# An antibody against a bacterial aldo/keto reductase

A proline flanked by two glutamines sits in a loop of this bacterial aldo/keto reductase, amid a site otherwise built mostly of helices. The binder is an antibody Fv. All structures and binding effects here are computed, not measured.

Target sequence: MRSYFIPIFGYLIARRIDSLQPPYSLFWRQVEQDAMPFCVEQNISIIAYSSLAQGLLTGKFGPEHKFQEGDHRSKNKLFNGDNYQRAQQALAQLRPIADRHQCTLAQLSLAWLMSQPQTNAIAGFRNSAQAIDNAQAVEVKLSADELQDIDQIGRLVTDHLDDNPVMWDL

Starting binder: VH: EVQLQQSGTVLARPGASVKMSCKASGYPFAVYDMHWVKQRPGQGLEWIGTIYPYNGLASYNQKFKGKAKLTAVTSASTAYMEVSSLTNEDSAVYYCTRQDRVGRPYLGYWGQGTSVTVSS VL: DVLMTQTPLSLPVSLGDQASISCRSSQSLLLLDISLFLEWYLQKPGQSPKLLIYKVSNRFSGVPDRFSGSGSGTDFTLKISRVEAEDLGVYYCFQNFRRATFGGGTKLEIK

Predicted structure:
Amino acid sequence: MRSYFIPIFGYLIARRIDSLQPPYSLFWRQVEQDAMPFCVEQNISIIAYSSLAQGLLTGKFGPEHKFQEGDHRSKNKLFNGDNYQRAQQALAQLRPIADRHQCTLAQLSLAWLMSQPQTNAIAGFRNSAQAIDNAQAVEVKLSADELQDIDQIGRLVTDHLDDNPVMWDL
Amino acid sequence: EVQLQQSGTVLARPGASVKMSCKASGYPFAVYDMHWVKQRPGQGLEWIGTIYPYNGLASYNQKFKGKAKLTAVTSASTAYMEVSSLTNEDSAVYYCTRQDRVGRPYLGYWGQGTSVTVSS
Amino acid sequence: DVLMTQTPLSLPVSLGDQASISCRSSQSLLLLDISLFLEWYLQKPGQSPKLLIYKVSNRFSGVPDRFSGSGSGTDFTLKISRVEAEDLGVYYCFQNFRRATFGGGTKLEIK
């Protein structure tokens, strides 16, 4: 499959049979402002990368977790300071919803993400446990009320982020 | 520009149903929530519910569950509300209003309102 | 559902006066960032409602700086520093955290 890339809204868009591959997760949603409406109008797929926010949305990192020096995540805006604390509190509020569905936080977050317009998640699904988690996330069916709750819980984090589509501090 | 054009005045009998429309233009209809608001003559605003046109899922104020039904046709950029089993208390102006994008979840754009009168 | 209670129901003023409108929620709108979900709307006679303030204190585009919002928790306030004739109408607070609700309205009118 062959594509050109065109810069639109700070992202590159592949031409025809086309996809946009932005960072996109419950905790990083800048793509929704302008690019997603355009993709819906033009029938362009959104193939989300960092769909679990570099593992943050799995819940495996606790509030007191320390990342080793040189860890790539130390430069990710979501893993620094107040953003990390907001993320941990948002995860705590997501747990009851995940428990009702008997699913993991990762599966819940992916189910929400895949419910978004034109959106599919990047996963190593052919050769990894992530592919199994993606398949199981498809079976999580969220009500309209649950989608709104998850959306609003995610905003505890995202409303404090800047509008820069770049996830990383320079 | 964003515009929401609502259907015209309705005169209805008690017990009937009315289906009103809200035609959207100037933006990608499918990805913005559409809200509906009721206002009886001389009264305040009541939130009825919301629909996300992309997936057709609706959420309702408990007071209006079973009374109002929200739908959307994305190919026509039109949201609909049906109010059933009409009584005099359903006589009101009904507004559609679009919620803004993620991160700005406010009702920035309003239709002109549809007046419904239920004769007793 | 969250109940929003506005006071006063009617607020008579002279032009040029300061006006203050209160809104109280039956539940705290505190999630980590309580200000995300509280809004103010103005409805002038014969017109659709128009957004004034979102996120407690942010003025919507085109709203004059004489309008200001404040508050936290369950208590919120809209102030108008110098009332003009174009400000007359009914003011509504609105919460959009969960199933959304409007306050009962406050009519701003001339003495």
């Amino acid at each position: 499959m062959r594509s050109y890339f065109i810069p639109i809204f700070g992202y590159l868009i592949a031409r025809r049979i086309d996809s946009l591959q932005p960072p996109y997760s419950l905790f990083w949603r800048q793509v929704e402002q302008d690019a997603m409406p355009f993709c819906v109008e033009q029938n362009i797929s959104i193939i989300a990368y960092s769909s679990l926010a570099q593992g943050l949305l799995t819940g495996k990192f606790g509030p007191e977790h320390k990342f080793q020096e040189g860890d790539h995540r130390s430069k990710n805006k979501l893993f620094n300071g107040d953003n990390y604390q907001r993320a941990q509190q948002a995860l705590a509020q997501l747990r009851p919803i995940a428990d009702r569905h008997q699913c993991t936080l990762a599966q819940l977050s992916l189910a929400w993400l895949m419910s978004q317009p034109q959106t599919n998640a990047i996963a190593g699904f052919r050769n990894s446990a992530q592919a199994i988690d993606n398949a199981q996330a498809v079976e999580v069916k969220l009500s309209a009320d649950e989608l709104q709750d998850i959306d609003q819980i995610g905003r505890l984090v995202t409303d404090h982020l800047d509008d820069n589509p770049v996830m990383w501090d320079l | 520009e964003v515009q929401l054009q609502q259907s015209g005045t309705v005169l209805a009998r008690p017990g009937a149903s009315v289906k009103m429309s809200c035609k959207a233009s100037g933006y990608p209809f499918a990805v913005y929530d559409m809200h509906w608001v009721k206002q009886r003559p001389g009264q305040g605003l009541e939130w009825i519910g919301t629909i996300y046109p992309y997936n057709g899922l609706a959420s309702y104020n408990q007071k209006f569950k079973g009374k109002a039904k929200l739908t959307a046709v994305t190919s026509a950029s039109t949201a609909y509300m049906e109010v059933s089993s009409l009584t005099n208390e359903d006589s009101a102006v009904y507004y559609c209003t679009r919620q803004d994008r993620v991160g700005r979840p406010y009702l920035g754009y309003w239709g002109q309102g549809t007046s419904v009168t239920v004769s007793s | 559902d969250v109940l929003m209670t506005q006071t006063p129901l009617s607020l008579p003023v002279s032009l040029g006066d300061q006006a203050s409108i209160s809104c109280r929620s039956s539940q705290s709108l505190l999630l980590l960032d309580i200000s995300l979900f509280l809004e103010w709307y103005l409805q002038k006679p014969g017109q659709s409602p128009k957004l004034l303030i979102y996120k407690v204190s942010n003025r919507f585009s085109g709203v004059p700086d004489r309008f200001s919002g404040s508050g936290s928790g369950t208590d919120f306030t809209l102030k108008i520093s110098r009332v003009e004739a174009e400000d007359l109408g009914v003011y509504y607070c609105f919460q959009n955290f969960r199933r959304a609700t409007f306050g009962g309205g406050t009519k701003l009118e001339i003495k």

Binder residues are marked HC (heavy chain) or LC (light chain), and unmarked residues belong to the target. Numbering is sequential along each chain. Each mutant is made from the best design so far and compared with it, and its swaps carry forward only where stated.

## The proline loop and the surrounding helices

HC N55 grazes L147, and LC L31 rests on Q93. Is the mutant with HC N55L and LC L31F predicted to bind more strongly? Yes, far more strongly, and both swaps carry forward. The binder shifts, setting HC L55 against S115 and LC F31 against R86, Q89 and L156. Added nonpolar surface may explain the gain, though neither swap is tested alone.

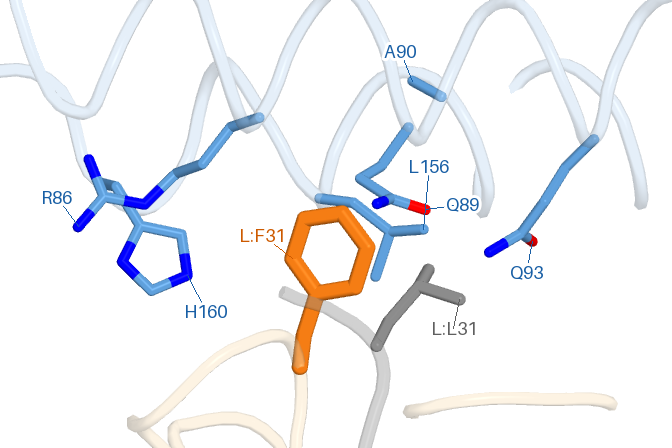
LC L31F near R86, Q89, Q93 and L156, with the old side chain gray, the new one orange and target residues blue. In every panel, a dashed line is a polar contact in that particular model; the text counts only contacts that most of the models share.

HC V102 lies against R29, R155 and T158, and LC F97 against L156. With HC V102K and LC F97Y, is binding tightened or loosened? Loosened, by the look of the prediction. LC Y97 keeps L156, but HC K102 moves to Q33, and nearby hydrogen bonds to R155 and Q152 disappear. A lysine may be unwelcome beside two target arginines.

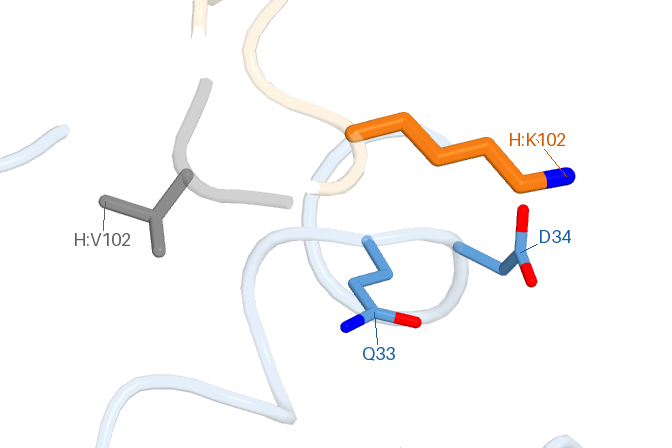
HC V102K with Q33 and D34.

HC L55 touches S115, while HC S59 touches A144 and hydrogen-bonds to D145. Would a mutant with HC L55N and HC S59N bind better or worse? Far worse; predicted binding drops sharply. HC N55 only grazes L147, and HC N59 bonds to Q148 instead of D145. This fits a useful role for the leucine, although the changed hydrogen bond could also cost something.

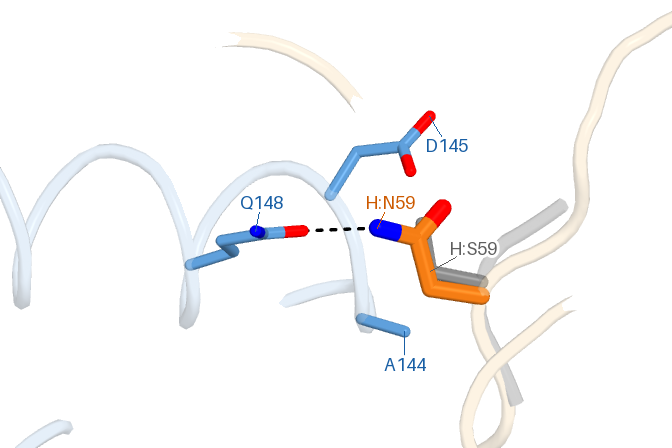
HC S59N with A144, D145 and Q148.

## The charged patches

LC F31 contacts R86, Q89 and L156, while LC R99 forms salt bridges with D145 and D149 and a hydrogen bond with Q148. What would you expect LC F31Y and LC R99G to do to binding? Probably nothing, according to the prediction. LC Y31 keeps only L156, and LC G99 barely reaches Q152. New backbone hydrogen bonds from LC N96 and LC R98 to Q152 may offset the lost salt bridges.

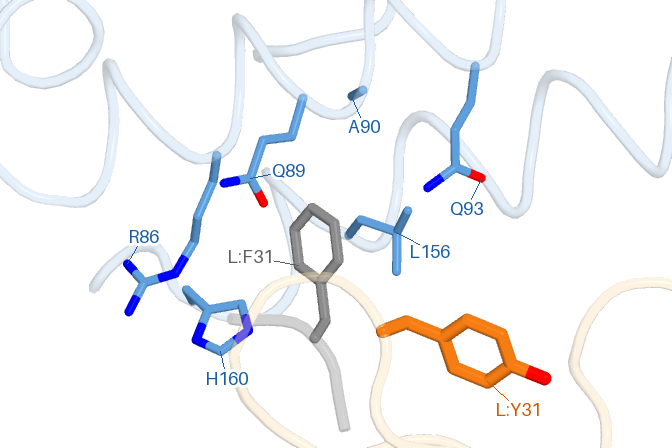
LC F31Y with R86, Q89 and L156.

HC R101 pairs with E32 and hydrogen-bonds to Q116, while LC R99 pairs with D145 and D149. Given HC R101G and LC R99G, would the binder hold on more firmly? No, far less firmly in the model, which finds no reliable bound arrangement. Since the previous mutant tolerates LC R99G, HC R101G is the likelier cause. Glycine removes the charged side chain and may also slacken the loop.

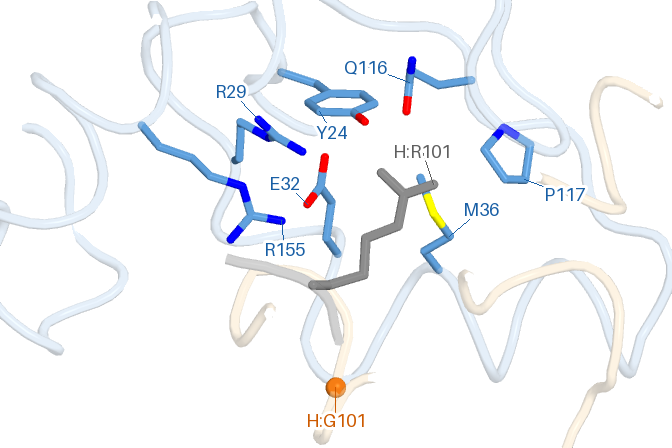
HC R101G laid onto the earlier pose, with R29, E32, Q116 and R155.

LC L32 sits against Q85 and R86, and LC K55 just reaches D159. Is the mutant with LC L32D and LC K55Y predicted to bind more strongly? No, it appears to bind far more weakly. It cannot be placed with confidence, so contacts offer no explanation. Both swaps make the binder more negative, which may suit this acid-rich site poorly.

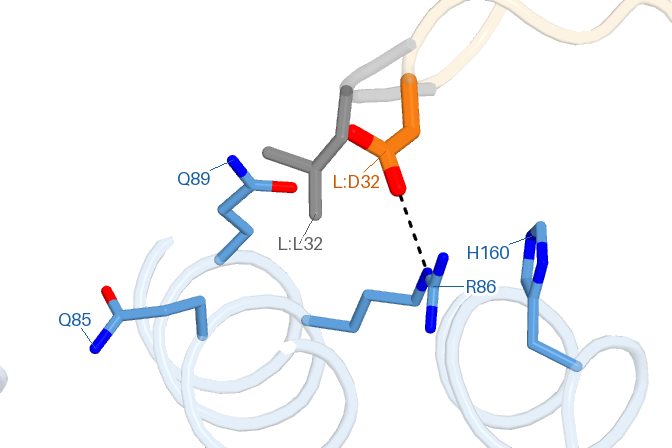
LC L32D with Q85, R86, Q89 and H160.

HC A58 brushes A144, and LC R98 brushes Q93, Q152 and L156. With HC A58G and LC R98E, is binding tightened or loosened? Loosened, the prediction suggests. HC G58 still brushes A144, and LC E98 has no steady partner. The contacts explain little, but a glutamate may be repelled by the helix carrying D145 and D149.

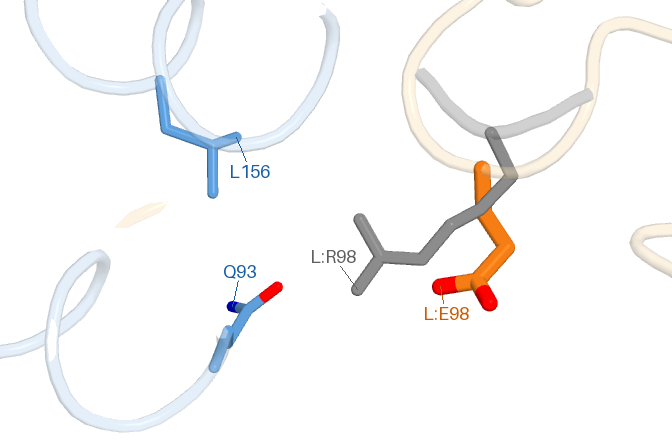
LC R98E with Q93 and L156.

## Around P117, L156 and E41

HC Y54 covers S115, Q116 and P117, and LC F31 meets R86, Q89 and L156. What, if anything, should HC Y54V and LC F31T do to binding? Probably nothing, as computed. HC V54 keeps P117, while LC T31 makes no lasting contact. Neither ring seems essential, perhaps because LC L36 now settles on L156 and D159, and HC L57 on A144.

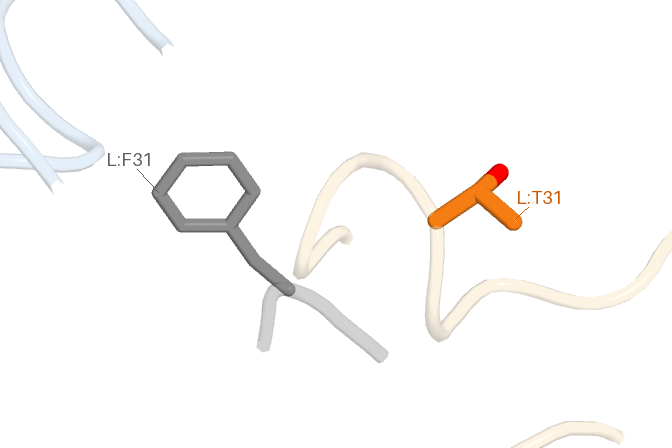
LC F31T, with no target residue close enough to draw.

HC P28 rests on P37, V40 and E41, and LC F31 on R86, Q89 and L156. Would HC P28T and LC F31L give a firmer hold? No, the modelled hold is about as firm as before. HC T28 keeps those neighbors and adds a hydrogen bond to E41, while LC L31 only skims Q93. A gain and a loss may cancel, or both swaps may matter little.

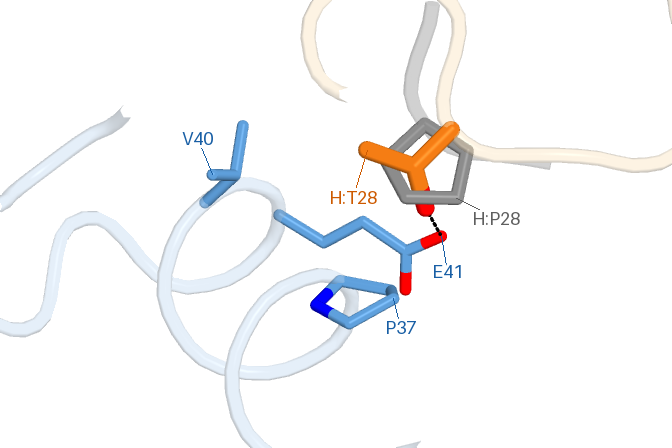
HC P28T with P37, V40 and E41.

HC Y52 touches A144, and HC P28 again lies on P37, V40 and E41. Is the mutant with HC P28T and HC Y52I predicted to bind more strongly? Yes, it appears to, and both swaps carry forward. HC T28 bonds to E41, HC I52 reaches L147 as well as A144, and HC Y54 gains a hydrogen bond to the Q118 backbone. The compact isoleucine may fit this small nonpolar patch better than tyrosine does.

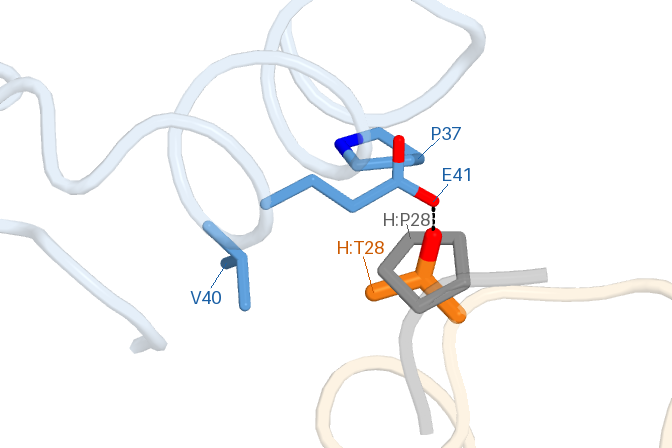
HC P28T beside P37, V40 and E41.

HC T28 bonds to E41, while HC R101 engages E32, M36, Q116 and, through its own backbone, R155. Do HC T28P and HC R101G tighten or loosen binding? They are predicted to loosen it greatly. HC P28 lacks the hydrogen bond, and HC G101 has no stable contact. Both mutants containing HC R101G fare very badly, which suggests that the arginine is an anchor despite the like charge of nearby R29.

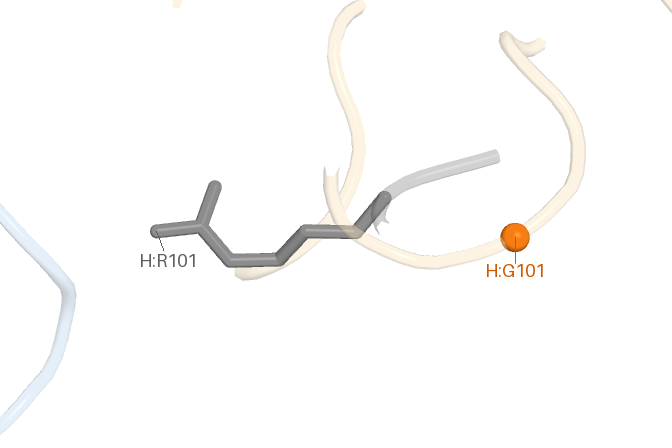
HC R101G, with no target residue near enough to show.

HC T28 bonds to E41, and HC I52 lies against A144 and L147. If you were weighing HC T28P with HC I52H, should you expect better or worse binding? Neither; predicted binding is about the same. HC P28 keeps P37, V40 and E41 without the hydrogen bond, and HC H52 touches only A144. The E41 bond and L147 contact thus look dispensable, and the earlier gain may owe more to replacing bulky HC Y52.

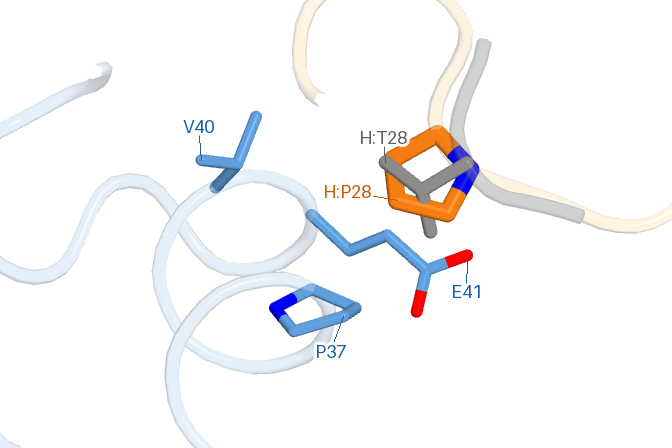
HC T28P with P37, V40 and E41.

## From Q33 and Q118 to the Q152 helix

HC Y54 touches Q116 and P117 and bonds to the Q118 backbone, while HC V102 now rests on E32. What would you expect from HC Y54W and HC V102Y? Probably stronger binding, the prediction says, and both swaps carry forward. HC W54 lies on P117 and Q118 without that bond, HC Y102 meets Q30 and Q33, and HC R101 gains P117. Broad rings often sit well against proline and glutamine, so either swap could be responsible.

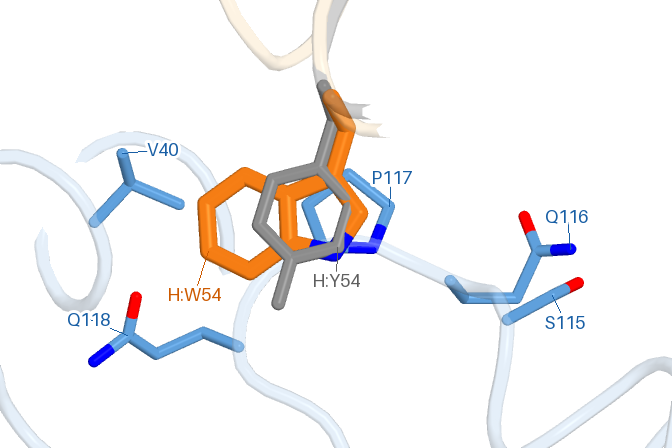
HC Y54W with V40, Q116, P117 and Q118.

The backbone of HC G103 bonds to R155, and LC D33 lightly touches R86 and H160. With HC G103Q and LC D33Y, would the binder grip more firmly? No, its computed grip is about the same. LC Y33 reaches L156, but HC Q103 only skims R155, D159 and D163, and LC K55 loses a salt bridge to D159. The new packing may simply balance the lost polar contacts.

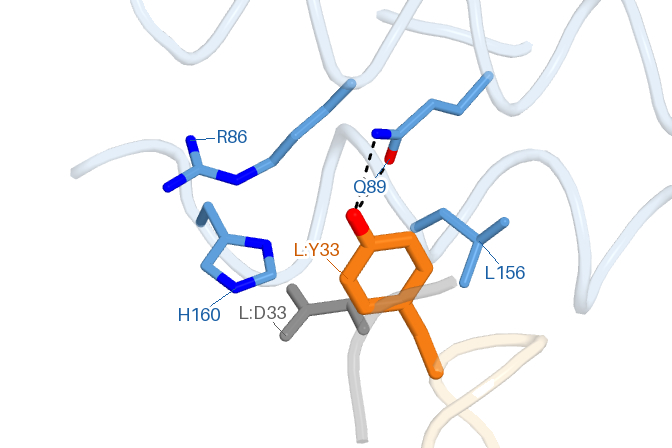
LC D33Y with R86, Q89, L156 and H160.

LC N96 and LC R98 both bond to Q152 through their backbones, and LC R98 now pairs with D149. Is the mutant with LC N96S and LC R98G predicted to bind more strongly? No, it appears comparable. LC S96 keeps its backbone bond, while LC G98 hardly touches D149. Losing this positive charge seems tolerable, whereas reversing it, as in LC R98E, may not be.

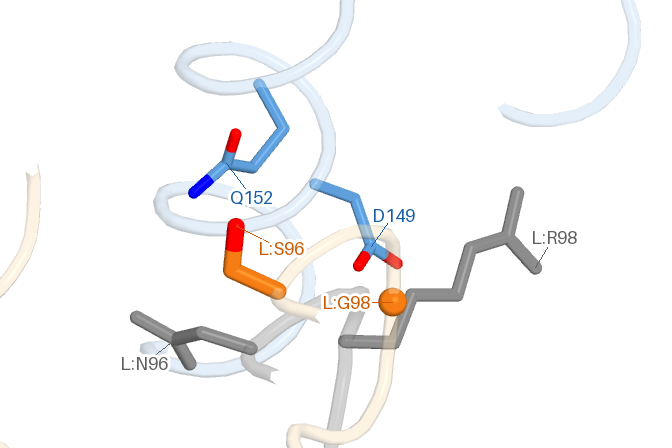
LC R98G and LC N96S with D149 and Q152.

## The whole interface

The best design overall carries HC P28T, HC Y52I, HC Y54W, HC N55L, HC V102Y and LC L31F. It is predicted to bind far better than the starting design, with a confidently modelled interface.

Final binder: VH: EVQLQQSGTVLARPGASVKMSCKASGYTFAVYDMHWVKQRPGQGLEWIGTIIPWLGLASYNQKFKGKAKLTAVTSASTAYMEVSSLTNEDSAVYYCTRQDRYGRPYLGYWGQGTSVTVSS VL: DVLMTQTPLSLPVSLGDQASISCRSSQSLLFLDISLFLEWYLQKPGQSPKLLIYKVSNRFSGVPDRFSGSGSGTDFTLKISRVEAEDLGVYYCFQNFRRATFGGGTKLEIK

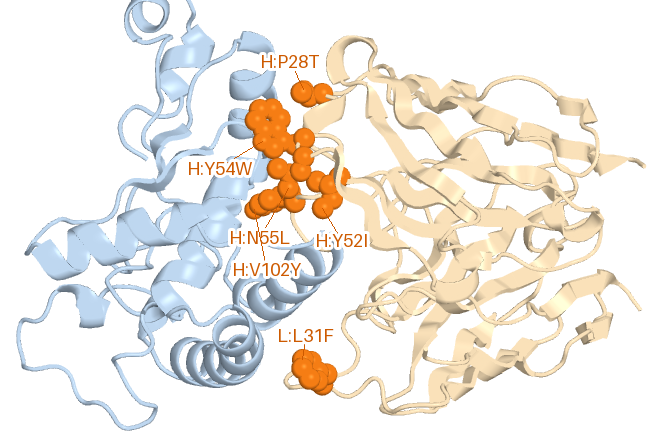
The final complex, with the target pale blue, the binder pale orange and side chains that differ from the start as orange spheres.

The predictions favor an arginine at HC 101, reaching E32 and Q116, and a leucine at HC 55 against S115. They also favor a side chain smaller than tyrosine at HC 52 beside A144, and large aromatics at HC 54 and HC 102, facing P117 and Q33 respectively. Because the swaps come in pairs, these individual roles remain inferences.

The same predictions support keeping serine at HC 59 near D145, a nonpolar residue at LC 32 near L156, and lysine at LC 55 opposite D159. HC 28, LC 31, LC 96 and LC 99 look more forgiving. They argue against glycine at HC 101, asparagine at HC 55, lysine at HC 102, and added negative charge at LC 32 or LC 98.